A glutamate on a β-strand, with an alanine, a threonine and a leucine nearby, marks this site on a bacterial Activator of Hsp90 ATPase homologue 1/2-like C-terminal domain-containing protein. The binder is a nanobody, numbered sequentially along its chain. Every structure and effect on binding described here comes from computation, not experiment.

Target: MMQKALSISRHINAPRSVVYRALLDPRAIAKWKVPDGMSCQVHAFDAHEGGSFRISLTYDVPTGTGKTTAHTDTYRGRFVKLVPDQQVIEVDEFETADPALQGEMTITITLADADGGTELLATHDGLPRGVSPTDNETGWRMALAKLAALVEAR

Starting nanobody: QVQLQESGGGLVQAGGSLRLSCAASGNTSRILTAGWYRQAPGKEREFVAGILLTVSTEYADSVKGRFTISRDNAKNTVYLQMNSLKPEDTAVYYCAVSKRLSPFEEENFDYWGQGTQVTVSS

Co-folded model of the target and the binder:
């Protein structure tokens, strides 16, 4: 059986504990998990196993390309597994009437010590058919670069 | 350079169990990803099970609930517990490892064992 998960890796020059905390802090998420040109609103965020979250990303300039409305992407999800300093597994879905964008995505972020910092692997499974794998990868590479900058600036 | 040696294969009756071991030697630091593949005669090699670090596991649909992958970092050994064996599980089983966190695709594994034969009779 072939695995079709999209994966992105990144080295981060910070300890796993610092990286892990930023993955689960809504104030950090509002900074790193936001593409350039968008604004982030965290509506709910319960950072425990079984906890839920709801987040909206709004284009700063209306473009008519938003997944929830003309210029806003709203998604909700839950934390399936939290292993301190090692792994976060969440399940996300877009709030949308478009069948091509419906369905749950599983996102797994795994952390290991590497060269005085952290090796991070992000794996995405179940990407909706209407989401470009290339655009999704580009967006995640940008977000992980922001995460690295945020945690390395301390 | 990592060398991998599988053991624990053999002949077993359908419904039986085997435990495969994969001992790693050489430069074994930072083995972060490990997996088991199998190849039956005339077939392509296929994924069986994978483990990321010590806790995150994945299984082929055909073995879910019957096989369990695990590892013991102190012994540099990866295990595959195979229960409720079926004749269709007959294959050469290969262990593989990577020094990076990676998906369980064949191309992501840098080191491979020589294989151990598992034969399940009816």
């Amino acid at each position: 059986m072939m695995q079709k998960a999209l994966s992105i890796s990144r080295h981060i020059n910070a300890p796993r504990s610092v990286v892990y905390r930023a993955l689960l802090d809504p104030r950090a998420i509002a900074k790193w998990k936001v593409p350039d040109g968008m604004s982030c609103q965290v509506h709910a965020f319960d950072a425990h196993e079984g906890g839920s979250f709801r987040i909206s990303l709004t284009y700063d300039v209306p473009t008519g390309t938003g997944k929830t409305t003309a210029h806003t992407d709203t998604y909700r999800g839950r934390f399936v597994k939290l292993v301190p300093d090692q792994q976060v597994i969440e399940v996300d879905e877009f709030e949308t009437a478009d069948p091509a964008l419906q369905g749950e995505m599983t996102i797994t972020i795994t952390l290991a010590d590497a060269d005085g910092g952290t090796e991070l692997l992000a794996t995405h499974d179940g990407l909706p058919r209407g989401v470009s794998p290339t655009d999704n990868e580009t967006g995640w590479r940008m977000a992980l670069a922001k995460l690295a900058a945020l945690v390395e600036a301390r | 350079q990592v060398q991998l040696q599988e053991s624990g294969g053999g002949l077993v009756q359908a419904g039986g169990s085997l435990r495969l071991s994969c001992a790693a030697s050489g430069n074994t630091s930072r083995i972060l990803t490990a997996g088991w593949y199998r190849q039956a005669p005339g077939k392509e090699r296929e994924f069986v099970a994978g483990i990321l670090l010590t806790v995150s596991t994945e299984y082929a649909d055909s073995v879910k609930g019957r096989f369990t992958i695990s590892r013991d970092n102190a012994k540099n050994t990866v295990y595959l517990q195979m229960n409720s064996l079926k004749p269709e599980d007959t294959a050469v089983y290969y262990c593989a490892v990577s020094k990076r966190l990676s998906p369980f695709e064949e191309e992501n594994f840098d080191y491979w064992g020589q294989g151990t034969q598992v034969t399940v009779s009816s």

At the start, the binder's Arg30 in CDR1 forms a salt bridge with that glutamate, Glu119, and hydrogen-bonds to the backbone of the target's Asp113. Leu101 in CDR3 lies against the target's Thr110, Leu111, Ala112, Glu119 and Leu121, and its backbone hydrogen-bonds to Glu119. Swaps always refer to the binder, and each trial is compared with the current lead, initially this design.

Problem: How would L32I change the binder's engagement with the target?

Solution: It weakens predicted engagement sharply. Leu32 in CDR1 rests on the target's Ala112, but with isoleucine no reliable pose emerges. The two are the same size, so branching next to the backbone may be the difficulty.

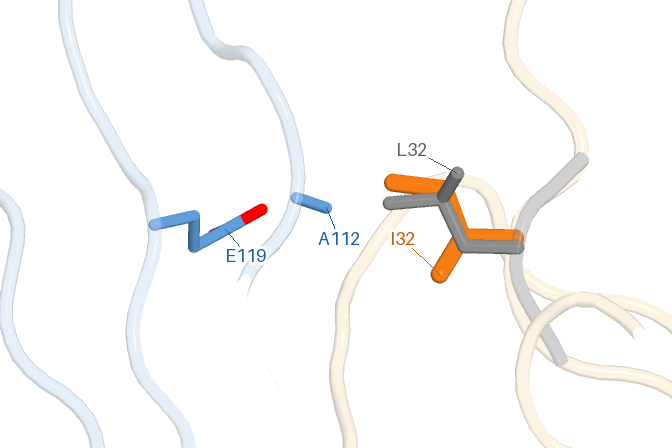
L32I near the target's Ala112 and Glu119, with the old side chain gray, the new one orange and target residues blue. Here and below, any dashes link polar atoms that lie close in one sampled model; only those that persist from model to model count as bonds in the text.

Problem: Is binding lost with S56A?

Solution: Yes, predicted binding declines steeply. Ser56 in CDR2 hydrogen-bonds to the target's Gln87, and the alanine variant cannot be placed with confidence. The swap removes only a hydroxyl, suggesting that this group helps anchor the loop.

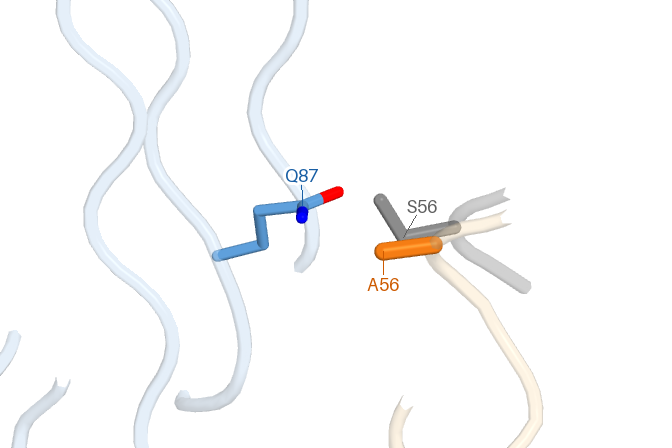
S56A beside the target's Gln87.

Problem: Does the L32R/S102R variant gain or lose affinity for the target?

Solution: It loses much of its predicted affinity. Leu32 sits on the target's Ala112 and Ser102 in CDR3 grazes its Leu121; with arginines there, the pose becomes uncertain. Long, charged side chains may suit these nonpolar neighbours poorly, though either swap could be responsible.

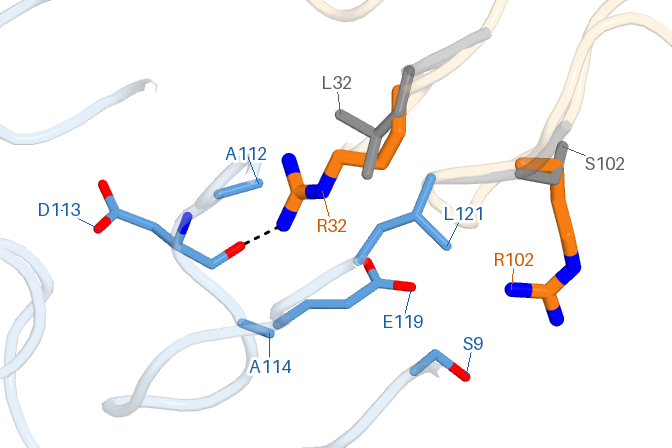
L32R/S102R with the target's Ala112, Glu119 and Leu121.

Problem: Would L32V/L53I/P103Y likely compromise the binder's hold on the target?

Solution: Yes, the modelled hold is severely compromised. In the current lead, Leu32 meets the target's Ala112, Leu53 in CDR2 its Gln86 and Thr110, and Pro103 in CDR3 its Ser7. The variant has no dependable pose. Valine branches as isoleucine does, echoing L32I, but the blame cannot be divided.

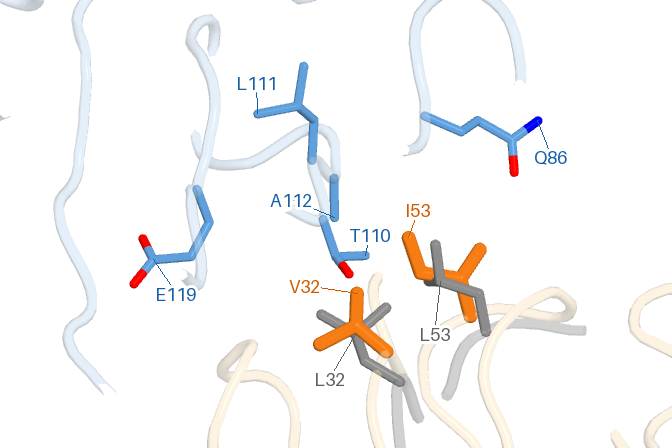
L32V and L53I near the target's Gln86, Thr110 and Ala112.

Problem: Would L53A/R100A help or hurt the interaction?

Solution: Neither, really, in the prediction. Ala53 gives up leucine's packing against the target's Gln86 and Thr110 and only brushes Ala112. In CDR3, Ala100 loses arginine's faint contact with Glu119. The binder's Leu32 now leans on Glu119, while Leu101 loses its contact with Leu111 and its backbone hydrogen bond. The contacts do not explain why these losses cost so little. Neither swap is kept.

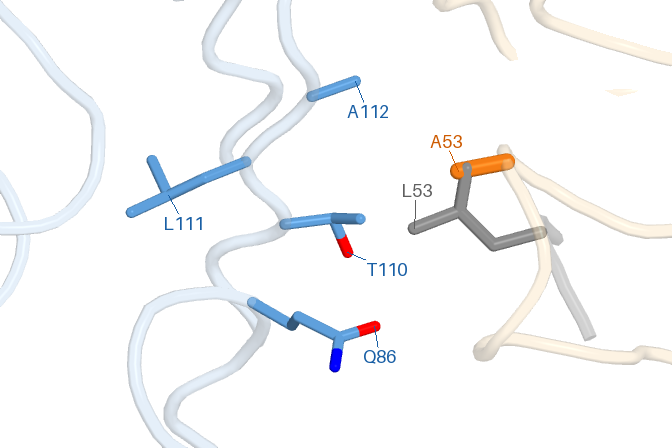
L53A with the target's Gln86, Thr110 and Ala112.

Problem: How would V55E change engagement?

Solution: Predicted engagement weakens greatly. Val55 in CDR2 lightly touches the target's Lys81 and Gln86, and glutamate leaves no trustworthy pose. A nearby lysine does not guarantee a salt bridge; the longer, charged side chain may fit poorly or shed water without compensation.

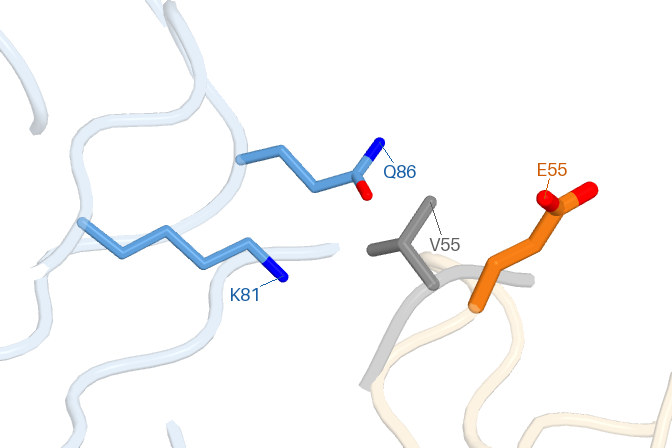
V55E, laid onto the earlier design's pose, near the target's Lys81 and Gln86.

Problem: Is binding lost with L32N?

Solution: No, predicted binding improves. Leucine's packing on the target's Ala112 gives way to light contact with both Ala112 and Glu119. A compact amide may suit the edge of a carboxylate better than a hydrocarbon does, although such faint contacts do not fully explain the gain. This variant becomes the current lead.

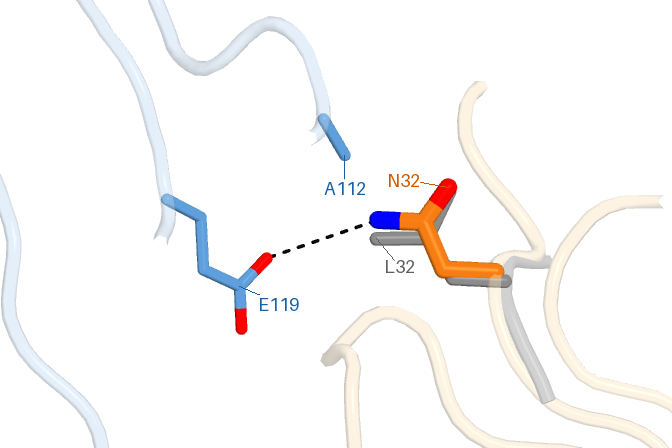
L32N beside the target's Ala112 and Glu119.

Problem: Does the N32M/S56N/P103N variant gain or lose affinity?

Solution: Its computed affinity falls a long way. The swaps replace Asn32 beside the target's Ala112 and Glu119, Ser56 bonded to its Gln87, and Pro103 against its Ser7, and no convincing pose remains. Asparagine can hydrogen-bond, but its reach differs from serine's; that is only one possible cause.

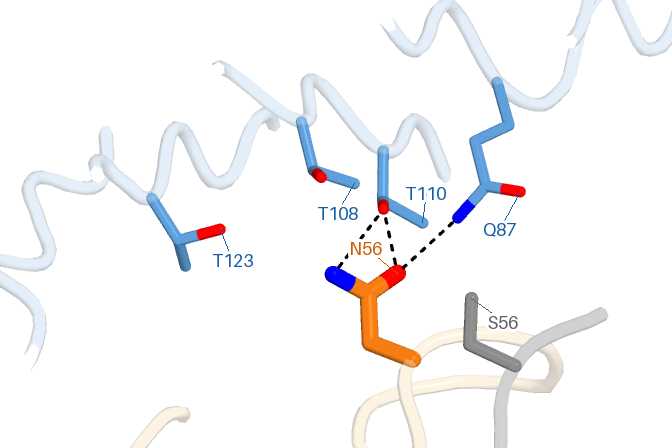
S56N with the target's Gln87, Thr108, Thr110 and Thr123.

Problem: Would T54D/S102A/P103L likely compromise the hold?

Solution: Unlikely; the hold is expected to tighten. Where proline meets only the target's Ser7, Leu103 also reaches Ala5 and Thr123. Ala102 skims Leu121 as serine does. In CDR2, Asp54 brushes Gln86, whereas threonine has no lasting contact, and the binder's Val55 settles against Gln86. Broader packing plausibly helps, but no swap is tested alone. All three join the current lead.

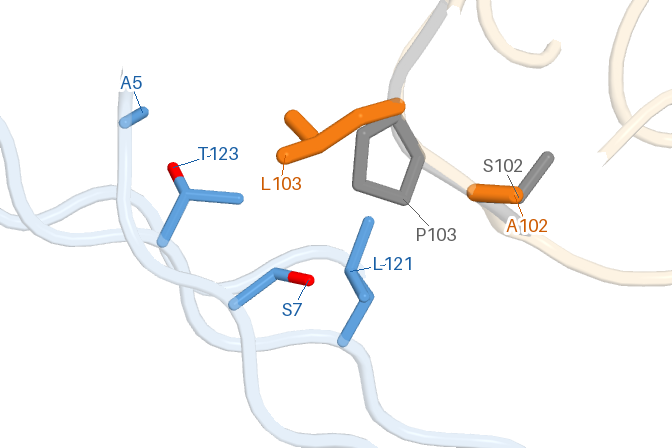
S102A and P103L with the target's Ala5, Ser7, Leu121 and Thr123.

Problem: Would K99R/L101D/L103W help or hurt the interaction?

Solution: Hurt, and badly, by prediction. In CDR3, Lys99 grazes the target's Glu119, Leu101 fills the central patch around Ala112 and Leu121, and Leu103 covers Ala5, Ser7 and Thr123. The variant finds no reliable placement. Aspartate would put negative charge on a largely nonpolar surface beside Glu119, making it a likely culprit, though the other swaps may contribute.

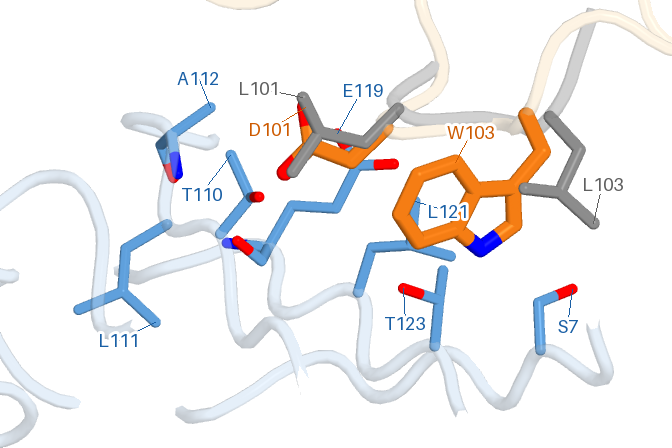
L101D and L103W, laid onto the earlier design's pose, with the target's Ser7, Ala112, Glu119 and Leu121.

Problem: How would N32R/L103G change engagement?

Solution: It weakens modelled engagement drastically. In the current lead, Asn32 now hydrogen-bonds to the target's Glu119, and Leu103 lies across Ala5, Ser7 and Thr123. With both replaced, the pose is in doubt. Arginine may be too long despite its complementary charge, while glycine removes packing and may loosen the loop.

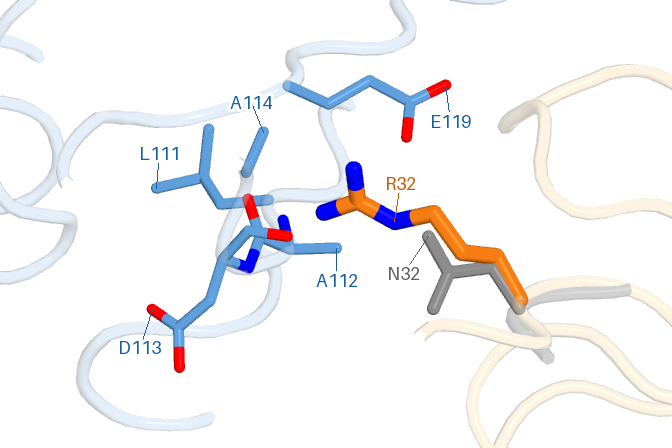
N32R, laid onto the earlier design's pose, near the target's Ala112, Asp113 and Glu119.

Problem: Is binding lost with S56G?

Solution: Yes, predicted binding declines. Serine's hydrogen bond to the target's Gln87 disappears, and glycine makes no consistent contact. Together with S56A, this suggests that being small is not enough here: the hydroxyl matters.

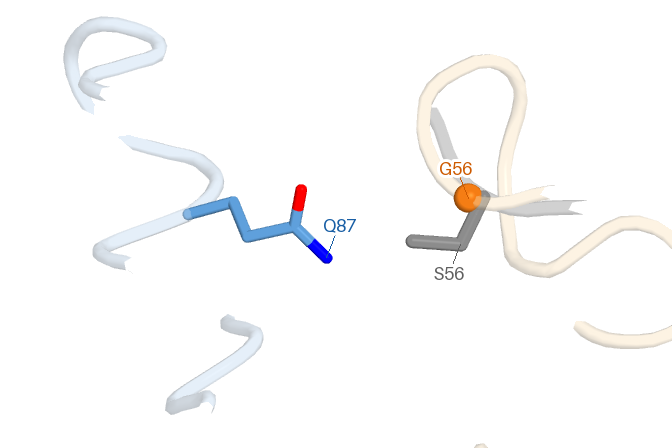
S56G next to the target's Gln87.

Problem: Does the L53N variant gain or lose affinity?

Solution: It loses predicted affinity. Leu53 now rests on the target's Thr110 and Ala112, whereas asparagine only skims Gln86, Leu111 and Ala112. The binder's Leu52 picks up contact with Leu121, evidently not enough to compensate. Since alanine is tolerated in L53A/R100A, the cost may come from polarity more than lost bulk.

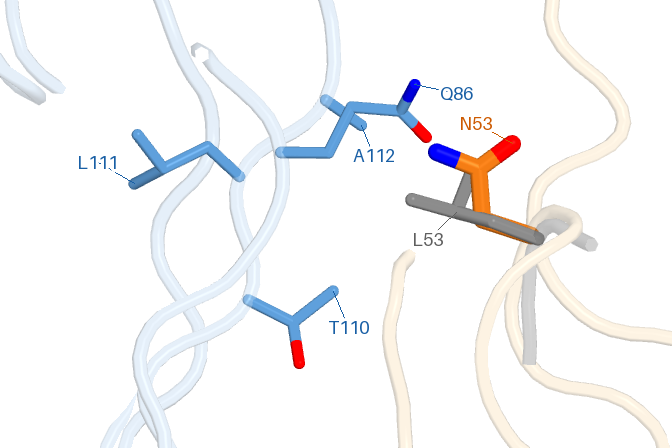
L53N with the target's Gln86, Thr110, Leu111 and Ala112.

Problem: Would D54W likely compromise the hold?

Solution: Yes, the computed hold suffers heavily. Asp54 just reaches the target's Gln86, and tryptophan keeps no stable contact. So small a loss does not explain so large a drop; the bulky ring might disturb CDR2.

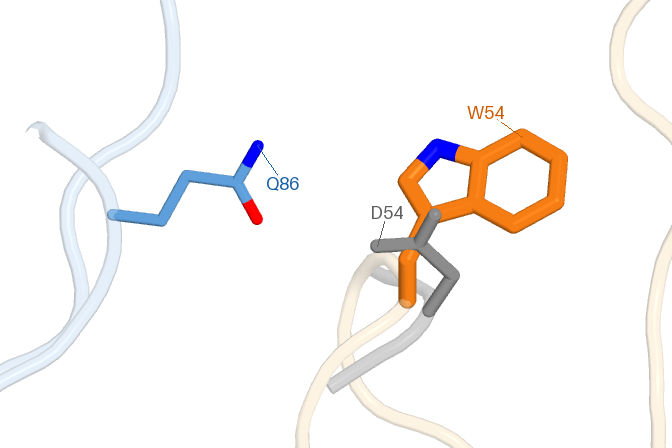
D54W near the target's Gln86.

Problem: Would S98V/L103V help or hurt the interaction?

Solution: Help, according to the prediction. Position 98 in CDR3 makes no persistent target contact as serine or valine. Val103 trades leucine's packing on the target's Ala5, Ser7 and Thr123 for light touches on Ser7, Leu121 and Thr123. The contacts do not account for the gain, though either valine might steady the loop. Both swaps are kept.

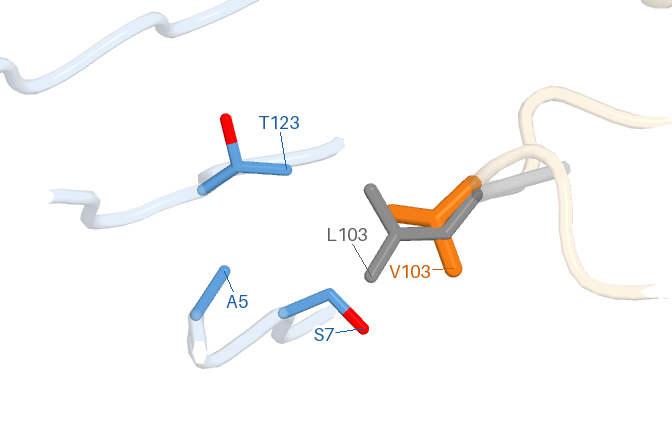
L103V with the target's Ala5, Ser7 and Thr123.

This last variant is the best overall. It differs from the start by L32N/T54D/S98V/S102A/P103V, with a confidently modelled interface and far stronger predicted binding.

Final nanobody: QVQLQESGGGLVQAGGSLRLSCAASGNTSRINTAGWYRQAPGKEREFVAGILLDVSTEYADSVKGRFTISRDNAKNTVYLQMNSLKPEDTAVYYCAVVKRLAVFEEENFDYWGQGTQVTVSS

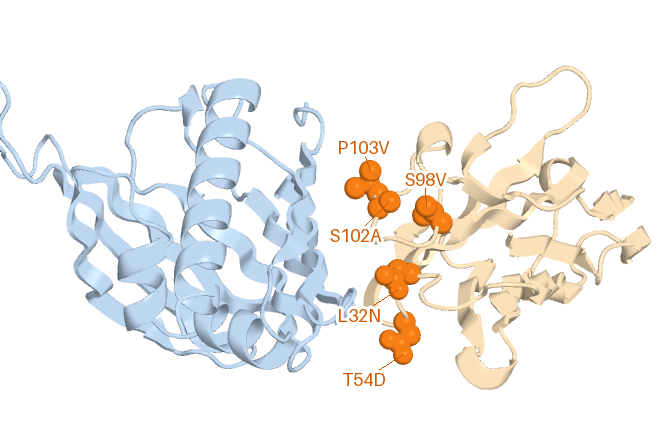
The final complex, with the target pale blue, the binder pale orange and side chains that differ from the start as orange spheres.

What does this target want from a binder? The predictions favor a nonpolar centre with precisely placed polar partners around it. The binder's Leu101 covers the patch around the target's Ala112 and Leu121, with Leu52 and Leu53 against Thr110. The target's Glu119 accepts hydrogen bonds from Asn32 and the Leu101 backbone, while the binder's Arg30 forms salt bridges with both Glu119 and Asp115. In CDR2, Ser56 supplies a hydroxyl for the target's Gln87, and Val55 nestles against Gln86 and Gln87, its backbone bonded to Lys81. Arg30 and Leu52 are never varied, so their roles rest on contacts alone.

The predictions also favor modest nonpolar side chains at binder positions 102 and 103, though only in combined swaps. They argue against isoleucine at 32, asparagine at 53, tryptophan at 54, glutamate at 55 and losing the hydroxyl at 56. Arginine at 32 and aspartate at 101 look unfavorable too, but neither is tested alone.